A minibinder against the UPF0102 protein G4O08_08545

The starting design is a helical minibinder of 64 residues, and its target is the UPF0102 protein G4O08_08545 from an Anaerolineae bacterium. All structures and binding effects described here are computed, not measured.

Target sequence: MSRARRKMGMWGEKVAAAYLAERGYEILERNVRNAEGELDIVAKQGDWIVFVEVKARGSQEFGSPEEALTVSKQDRLRKTAWAYLEERECLDALWRIDVVAIEGTQAGGVDRLEHYEYAVGGGMNP

Starting design: SNMTPKERALELIREIVEGKPEERPKLFKELAELLRENPELREELESEQMSPKERTVFYNALFQ

In silico complex, binder last:
């Protein structure tokens, strides 16, 4: 992964965390890893634990929010979130997975931010 | 009782979302068991009008 892409990702997560905090979310953790994968932001809104996947881009080609996450990626996020909750004995918590999509650059600021609540739902087929 | 499995599932989902946090472990366990025992409920509940919170609870119970 290039240095520029790492900086974009880090900037995007910082922007997303600030956005969520401004809207009353409590940021619990960032960049969590476990055996199943990685979680960008873990936050709390009321009784809900909210796992936030951050997508940051410097171009307008970020225009297909319905295709932001493949079925495979959604499945991994669910498994990673589940493992997170299991490690903390919180499997009975209300929880969801959101996406925050950001267009812009660190130097130029945020051109566009979209917050898709409940972005990962029904991702695992029966 | 005289409640159908679908009616009970919807009741459980609503109670989980709107009820007391201390009741959730028992209610989630009951919901997950009901969905496992009644596989046809998946399709029936997917066609129901549910809030985003209710739908998320439903899918989280299926994941168990």
């Amino acid at each position: 992964m290039s240095r520029a892409r790492r900086k974009m990702g880090m900037w995007g997560e910082k922007v997303a965390a600030a956005y969520l905090a401004e809207r009353g979310y409590e940021i619990l953790e960032r960049n969590v890893r476990n055996a199943e994968g990685e979680l960008d932001i873990v936050a709390k809104q009321g009784d809900w634990i909210v796992f936030v996947e951050v997508k940051a881009r410097g171009s307008q080609e970020f225009g297909s929010p319905e295709e932001a996450l493949t079925v495979s990626k959604q499945d991994r996020l669910r498994k990673t979130a589940w493992a997170y909750l299991e490690e903390r004995e919180c499997l009975d918590a209300l929880w969801r997975i959101d996406v925050v999509a950001i267009e812009g650059t660190q130097a130029g600021g945020v051109d566009r931010l979209e917050h898709y609540e409940y972005a990962v739902g029904g991702g695992m087929n029966p | 009782s005289n409640m159908t499995p679908k009616e009970r599932a919807l009741e459980l989902i609503r109670e989980i979302v709107e009820g007391k946090p201390e009741e959730r472990p028992k209610l989630f366990k009951e919901l997950a068991e009901l969905l496992r025992e009644n596989p046809e409920l998946r399709e029936e509940l997917e066609s129901e009008q549910m809030s985003p919170k209710e739908r998320t609870v439903f899918y989280n119970a299926l994941f168990q």

The binder sits on the target through helix 2, helix 4 and its C-terminal tail. On helix 2, Arg24 forms a salt bridge with target Asp47 and rests on target Leu94. Pro25 touches target Asp92, and Phe28 lies against target Asp92 and Leu94.

On helix 4, Pro52, Lys53 and Thr56 share a patch formed by target Trp48, Arg96 and Tyr118. Tyr59 covers target Gly121, and Asn60 hydrogen-bonds to the backbone of target Trp95. In the tail, Phe63 meets Arg78, Lys79 and Trp82 on a target helix, and Gln64 touches the same tryptophan. Each mutant is made from, and compared with, the best design so far, called the template.

1. E46S: a better binder, by prediction. Neither glutamate nor serine makes a lasting target contact from this loop position. Binder Arg55 gains a contact with target Gly123, but the contacts do not show how the swap brings this about. The mutant becomes the template.

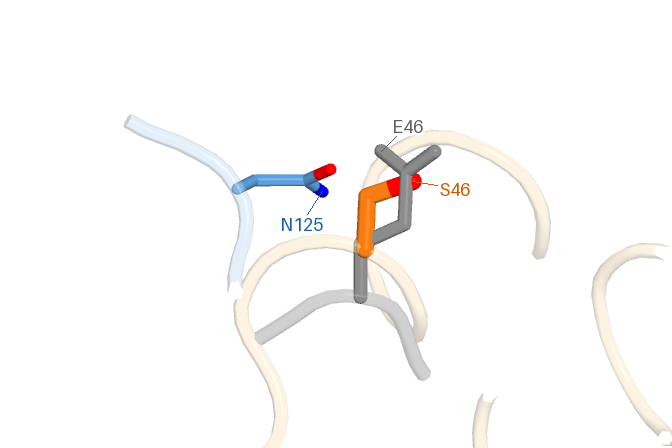
E46S near target Asn125, with the old side chain in gray, the new one in orange and the target in blue. Each close-up shows one of several predicted models, with close polar atoms joined by dashes; some don't hold up in repeat predictions, and the text doesn't count them.

2. The R24I+K53L+F63W mutant is predicted to bind far less avidly than the template. It cannot be placed reliably on the target. Isoleucine lacks the charge that pairs Arg24 with target Asp47, leucine replaces a lysine lying on target Trp48 and Tyr118, and tryptophan enlarges the ring facing the target helix. Any of these could contribute, and none is kept.

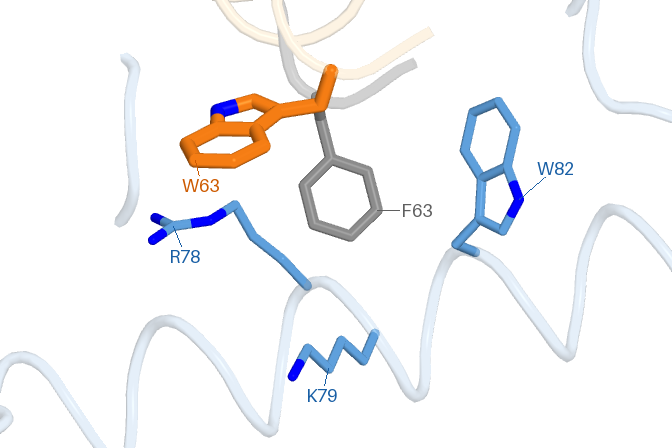
F63W laid onto the template's pose, beside target Arg78, Lys79 and Trp82.

3. In the calculations, F28I+M50L+Y59R appears to be neutral. Ile28 retains the contact with target Asp92, and loop position 50 still has no steady partner. Tyr59, which in the template hydrogen-bonds to target Arg78, gives way to a like charge. However, Arg59 still covers target Gly121 and bonds to the backbone of target Gly123, so gains and losses may cancel. The template stands.

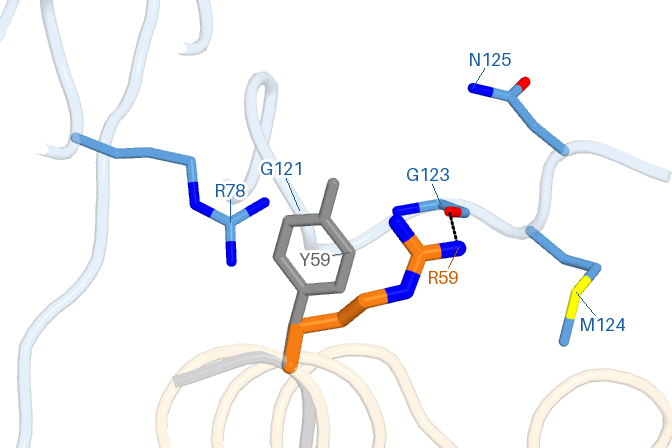
Y59R with target Arg78, Gly121 and Gly123.

4. M50Y+P52F+Q64M: a much worse binder in the model. No dependable pose emerges. In the template, Pro52 rests on target Tyr118 and Gln64 on target Trp82. A bulky ring may fit poorly where the compact proline sits, but its effect cannot be separated from the other swaps. All three are dropped.

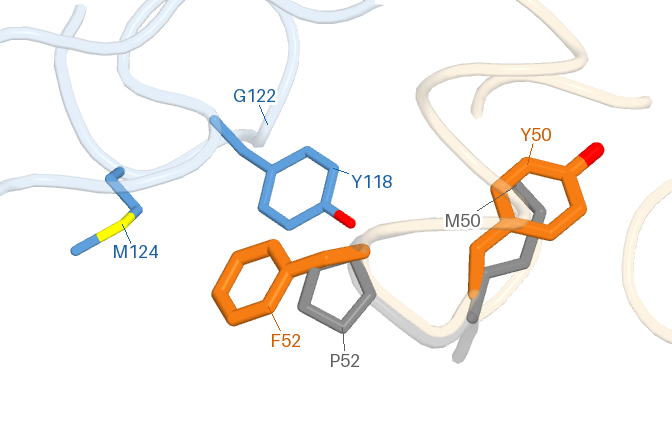
P52F and M50Y with target Tyr118, Gly122 and Met124.

5. The R24K+P52W mutant is expected to bind much less avidly than the template. Its position on the target is uncertain. Lysine keeps the positive charge but lacks arginine's reach and forked hydrogen-bonding group, which may matter to target Asp47. Equally, tryptophan may crowd target Tyr118. Neither swap is retained.

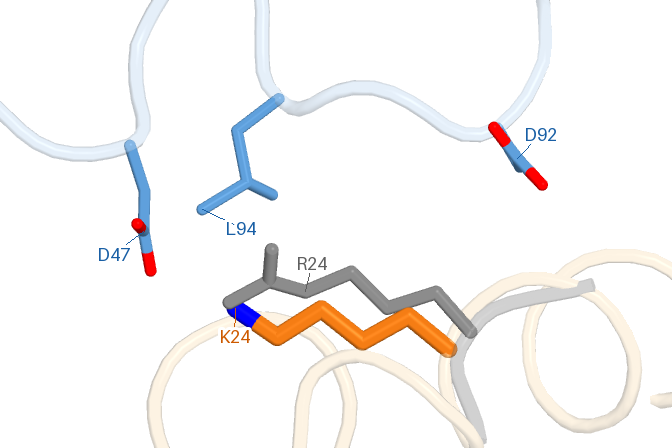
R24K laid onto the template's pose, beside target Asp47, Asp92 and Leu94.

6. As modelled, P25L appears to compromise binding. Leucine reaches target Leu91 as well as Asp92, but contacts shift elsewhere. Binder Phe28 moves from target Asp92 to target Trp82, which binder Phe63 loses, and binder Arg55 leaves target Gly123. This rearrangement may cost more than the new contacts return. The template keeps its proline.

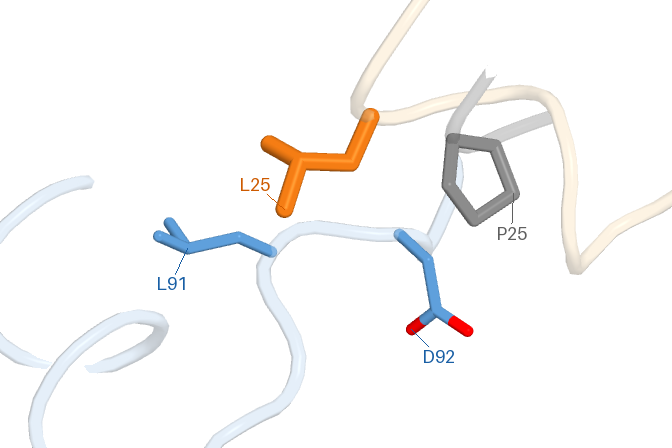
P25L with target Leu91 and Asp92.

7. R24F+Y59A: a far worse binder, by prediction. The complex has no reliable arrangement. Phenylalanine cannot form the salt bridge to target Asp47, and alanine has neither the hydroxyl nor the ring that Tyr59 offers target Arg78. Both contacting helices probably lose support at once, and the pair is discarded.

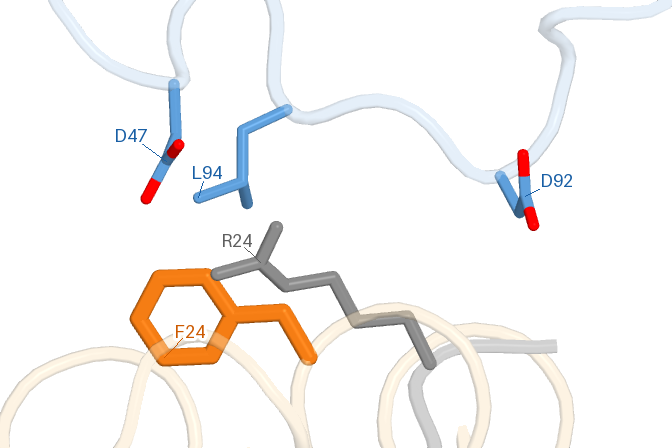
R24F with target Asp47, Asp92 and Leu94.

8. The S47N mutant is predicted to bind less avidly than the template. Binder Ser47 lies in a loop with no persistent target contact, yet the mutant's pose is uncertain. The contacts do not explain this result. Serine stays.

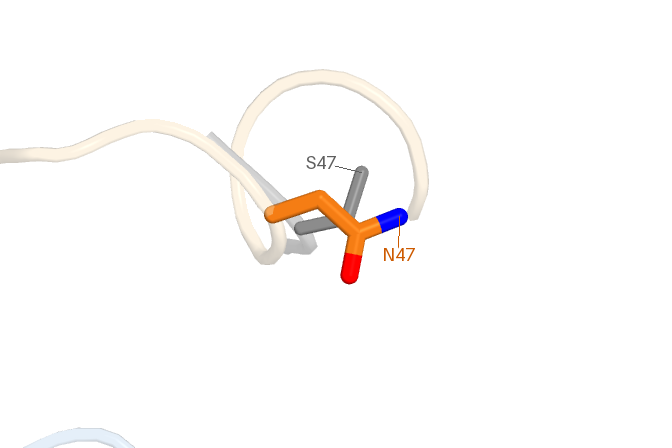
S47N, with no target residue near enough to be drawn.

9. In the calculations, R24F+F63M appears to compromise binding severely. No trustworthy pose is found. The charge facing target Asp47 is again missing, and a flexible chain replaces the ring that lies on target Arg78, Lys79 and Trp82. Either loss could matter, and the template is unchanged.

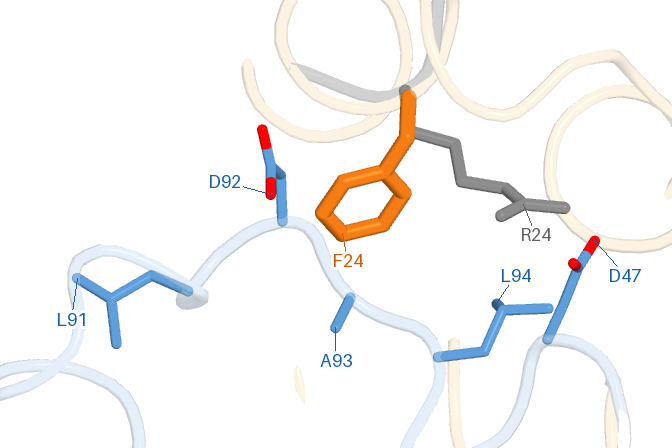
R24F laid onto the template's pose, beside target Asp47 and Leu91 through Leu94.

10. R24F+S46V+Y59E: a much worse binder in the model. Its placement is unresolved. Glutamate at 59 could in principle pair with target Arg78, but it comes with the loss of the tyrosine ring, the Arg24 salt bridge and the loop serine. A potential charge match is not enough in this company, and the swaps are set aside.

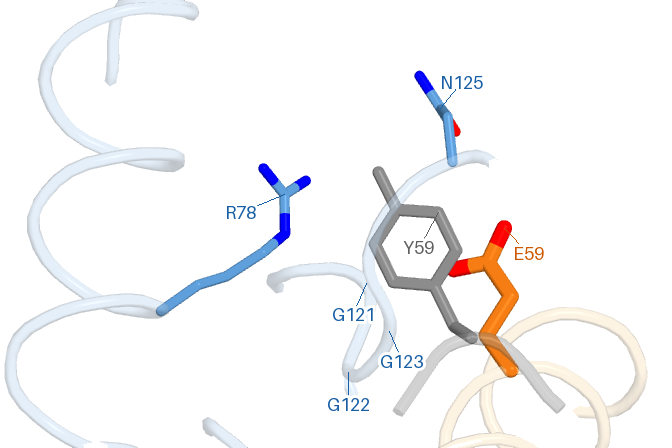
Y59E with target Arg78 and Gly121 through Gly123.

11. The T56A+Y59K+F63L mutant is expected to bind far less avidly than the template. It adopts no convincing pose. Alanine offers less surface than Thr56 to target Trp48 and Arg96, lysine would bring a like charge toward target Arg78, and leucine removes the tail's aromatic ring. Thinner packing and repulsion are both plausible causes. The template stands.

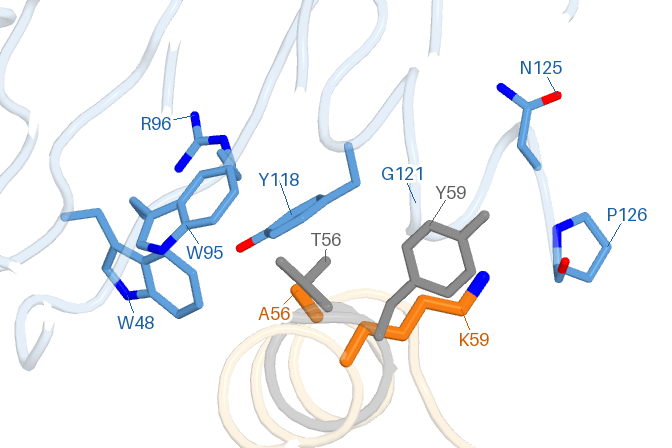
T56A and Y59K with target Trp48, Arg96, Tyr118 and Gly121.

12. As modelled, F63V appears to weaken binding. Where phenylalanine spans target Arg78, Lys79 and Trp82, valine only grazes the tryptophan. Binder Arg55 also loses target Gly123, and binder Thr56 loses target Trp48. On this template, the smaller side chain seems to leave the target helix poorly covered, and the mutant is not kept.

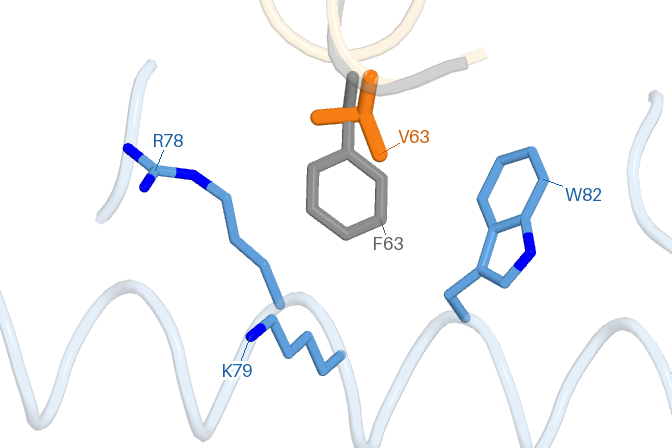
F63V with target Arg78, Lys79 and Trp82.

13. R24N+R55E: a far worse binder, by prediction. No pose can be assigned with confidence. Asparagine is short and neutral, so it cannot reproduce the salt bridge to target Asp47, while glutamate reverses the charge of a side chain lying along target Gly122 and Gly123. The two effects cannot be told apart, and both arginines stay.

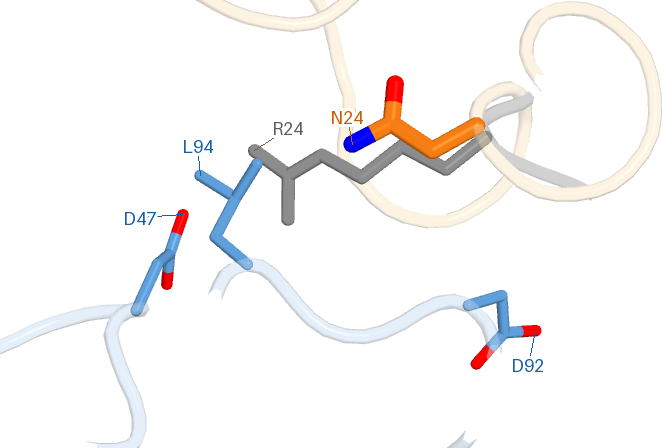
R24N laid onto the template's pose, beside target Asp47, Asp92 and Leu94.

14. The F28K+T56V+F63V mutant is predicted to bind far more avidly than the template. Lys28 still touches target Asp92 and adds hydrogen bonds to the backbone of target Leu91 and Ala93, whose carbonyl oxygens suit an ammonium group. Val56, a nonpolar counterpart of threonine, keeps target Arg96 and trades target Trp48 for Tyr118. Val63 now rests on target Arg78. Binder Met50, Arg55 and Phe58 all reach target Met124, although Arg55 leaves target Gly123. Since F63V alone is unfavorable, the gain probably comes from one or both of its partners, or from the combination. This mutant becomes the template.

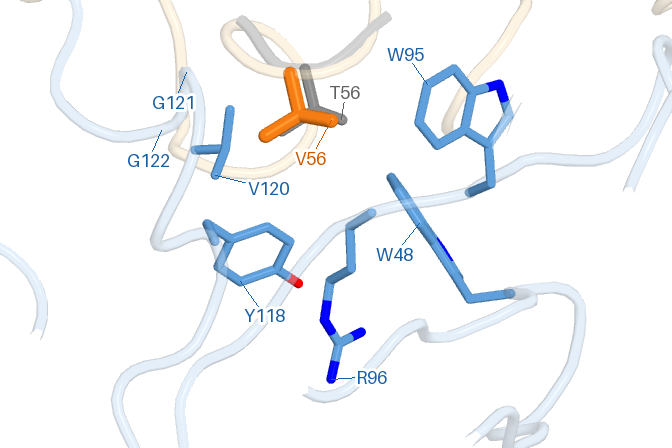
T56V with target Trp48, Trp95, Arg96 and Tyr118.

15. In the calculations, K53D+Y59R appears to compromise binding severely. Asp53 stays on target Trp48 and Tyr118 and even hydrogen-bonds to the tyrosine. Arg59 keeps target Gly121 but gives up target Arg78 and Val120. Binder Val63 also loses target Arg78, and binder Arg55 loses target Gly122. Repulsion between Arg59 and target Arg78 may contribute, but Y59R is tolerated in mutant 3, so the charge reversal at 53 or the different surroundings probably matter too. Neither swap is kept.

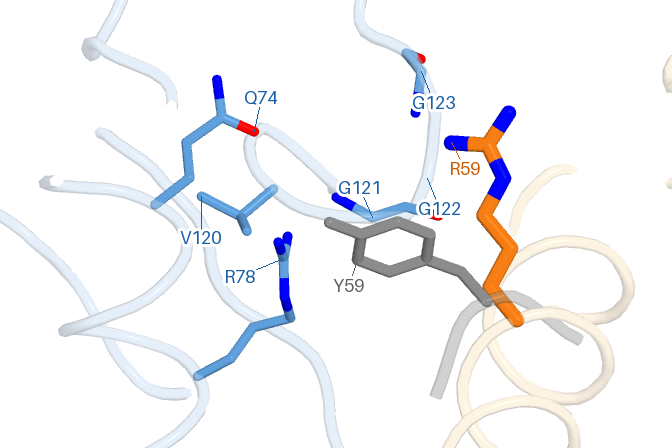
Y59R with target Arg78, Val120 and Gly121.

16. P25L+Y59W: a better binder in the model. Trp59 lies on target Arg78 and Gly121 without tyrosine's hydrogen bond, and its broad ring plausibly suits both an arginine and an exposed glycine backbone. Leu25 adds target Leu91 and binder Val63 gains target Trp82, while binder Met50 and Phe58 release target Met124. P25L alone is unfavorable on an earlier template, which hints at a role for the tryptophan, but Y59W is not tested by itself. Both swaps enter the template.

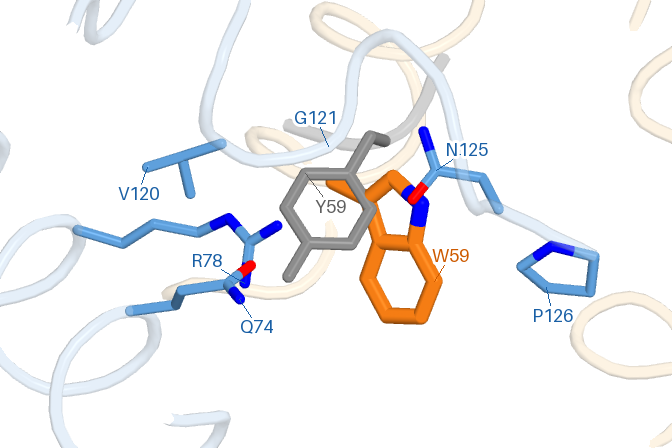
Y59W with target Gln74, Arg78, Val120 and Gly121.

17. The E15Q mutant is expected to bind about as well as the template. Position 15 lies on helix 1 and holds no steady target contact with either side chain, so its charge seems to matter little. Glutamate stays.

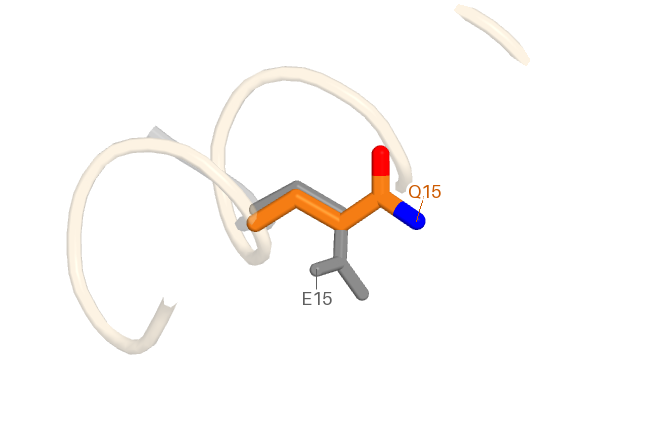
E15Q, with no target residue close enough to show.

The best design overall is mutant 16, which carries P25L+F28K+E46S+T56V+Y59W+F63V relative to the starting design. It is predicted to bind far better than that design, and its interface is modelled with confidence.

Final design: SNMTPKERALELIREIVEGKPEERLKLKKELAELLRENPELREELSSEQMSPKERVVFWNALVQ

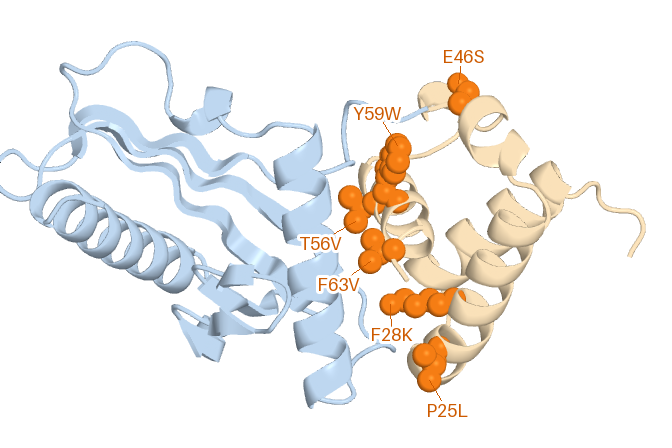
The final complex, with the target in pale blue, the binder in pale orange and the side chains that differ from the start as orange spheres.

On binder helix 2, the predictions favor an arginine at 24 to pair with target Asp47, and a lysine at 28 to donate hydrogen bonds to the backbone of target Leu91 and Ala93. On helix 4, they favor a small nonpolar side chain at 56 against target Arg96 and Tyr118, and a large aromatic one at 59 over target Arg78 and Gly121. Binder Pro52, Lys53, Arg55, Asn60 and Gln64 complete the interface, and the loop does best with serines at 46 and 47. Leu25 and Val63 depend on context, since each lowers predicted binding when tried alone.

The predictions argue against replacing Arg24, putting a bulky ring at 52, or removing the positive charge at 53 or 55. Every mutant with such a change fares far worse, though always alongside other swaps. These warnings, like the preferences at 28, 56 and 59, therefore rest on combinations and not on isolated effects.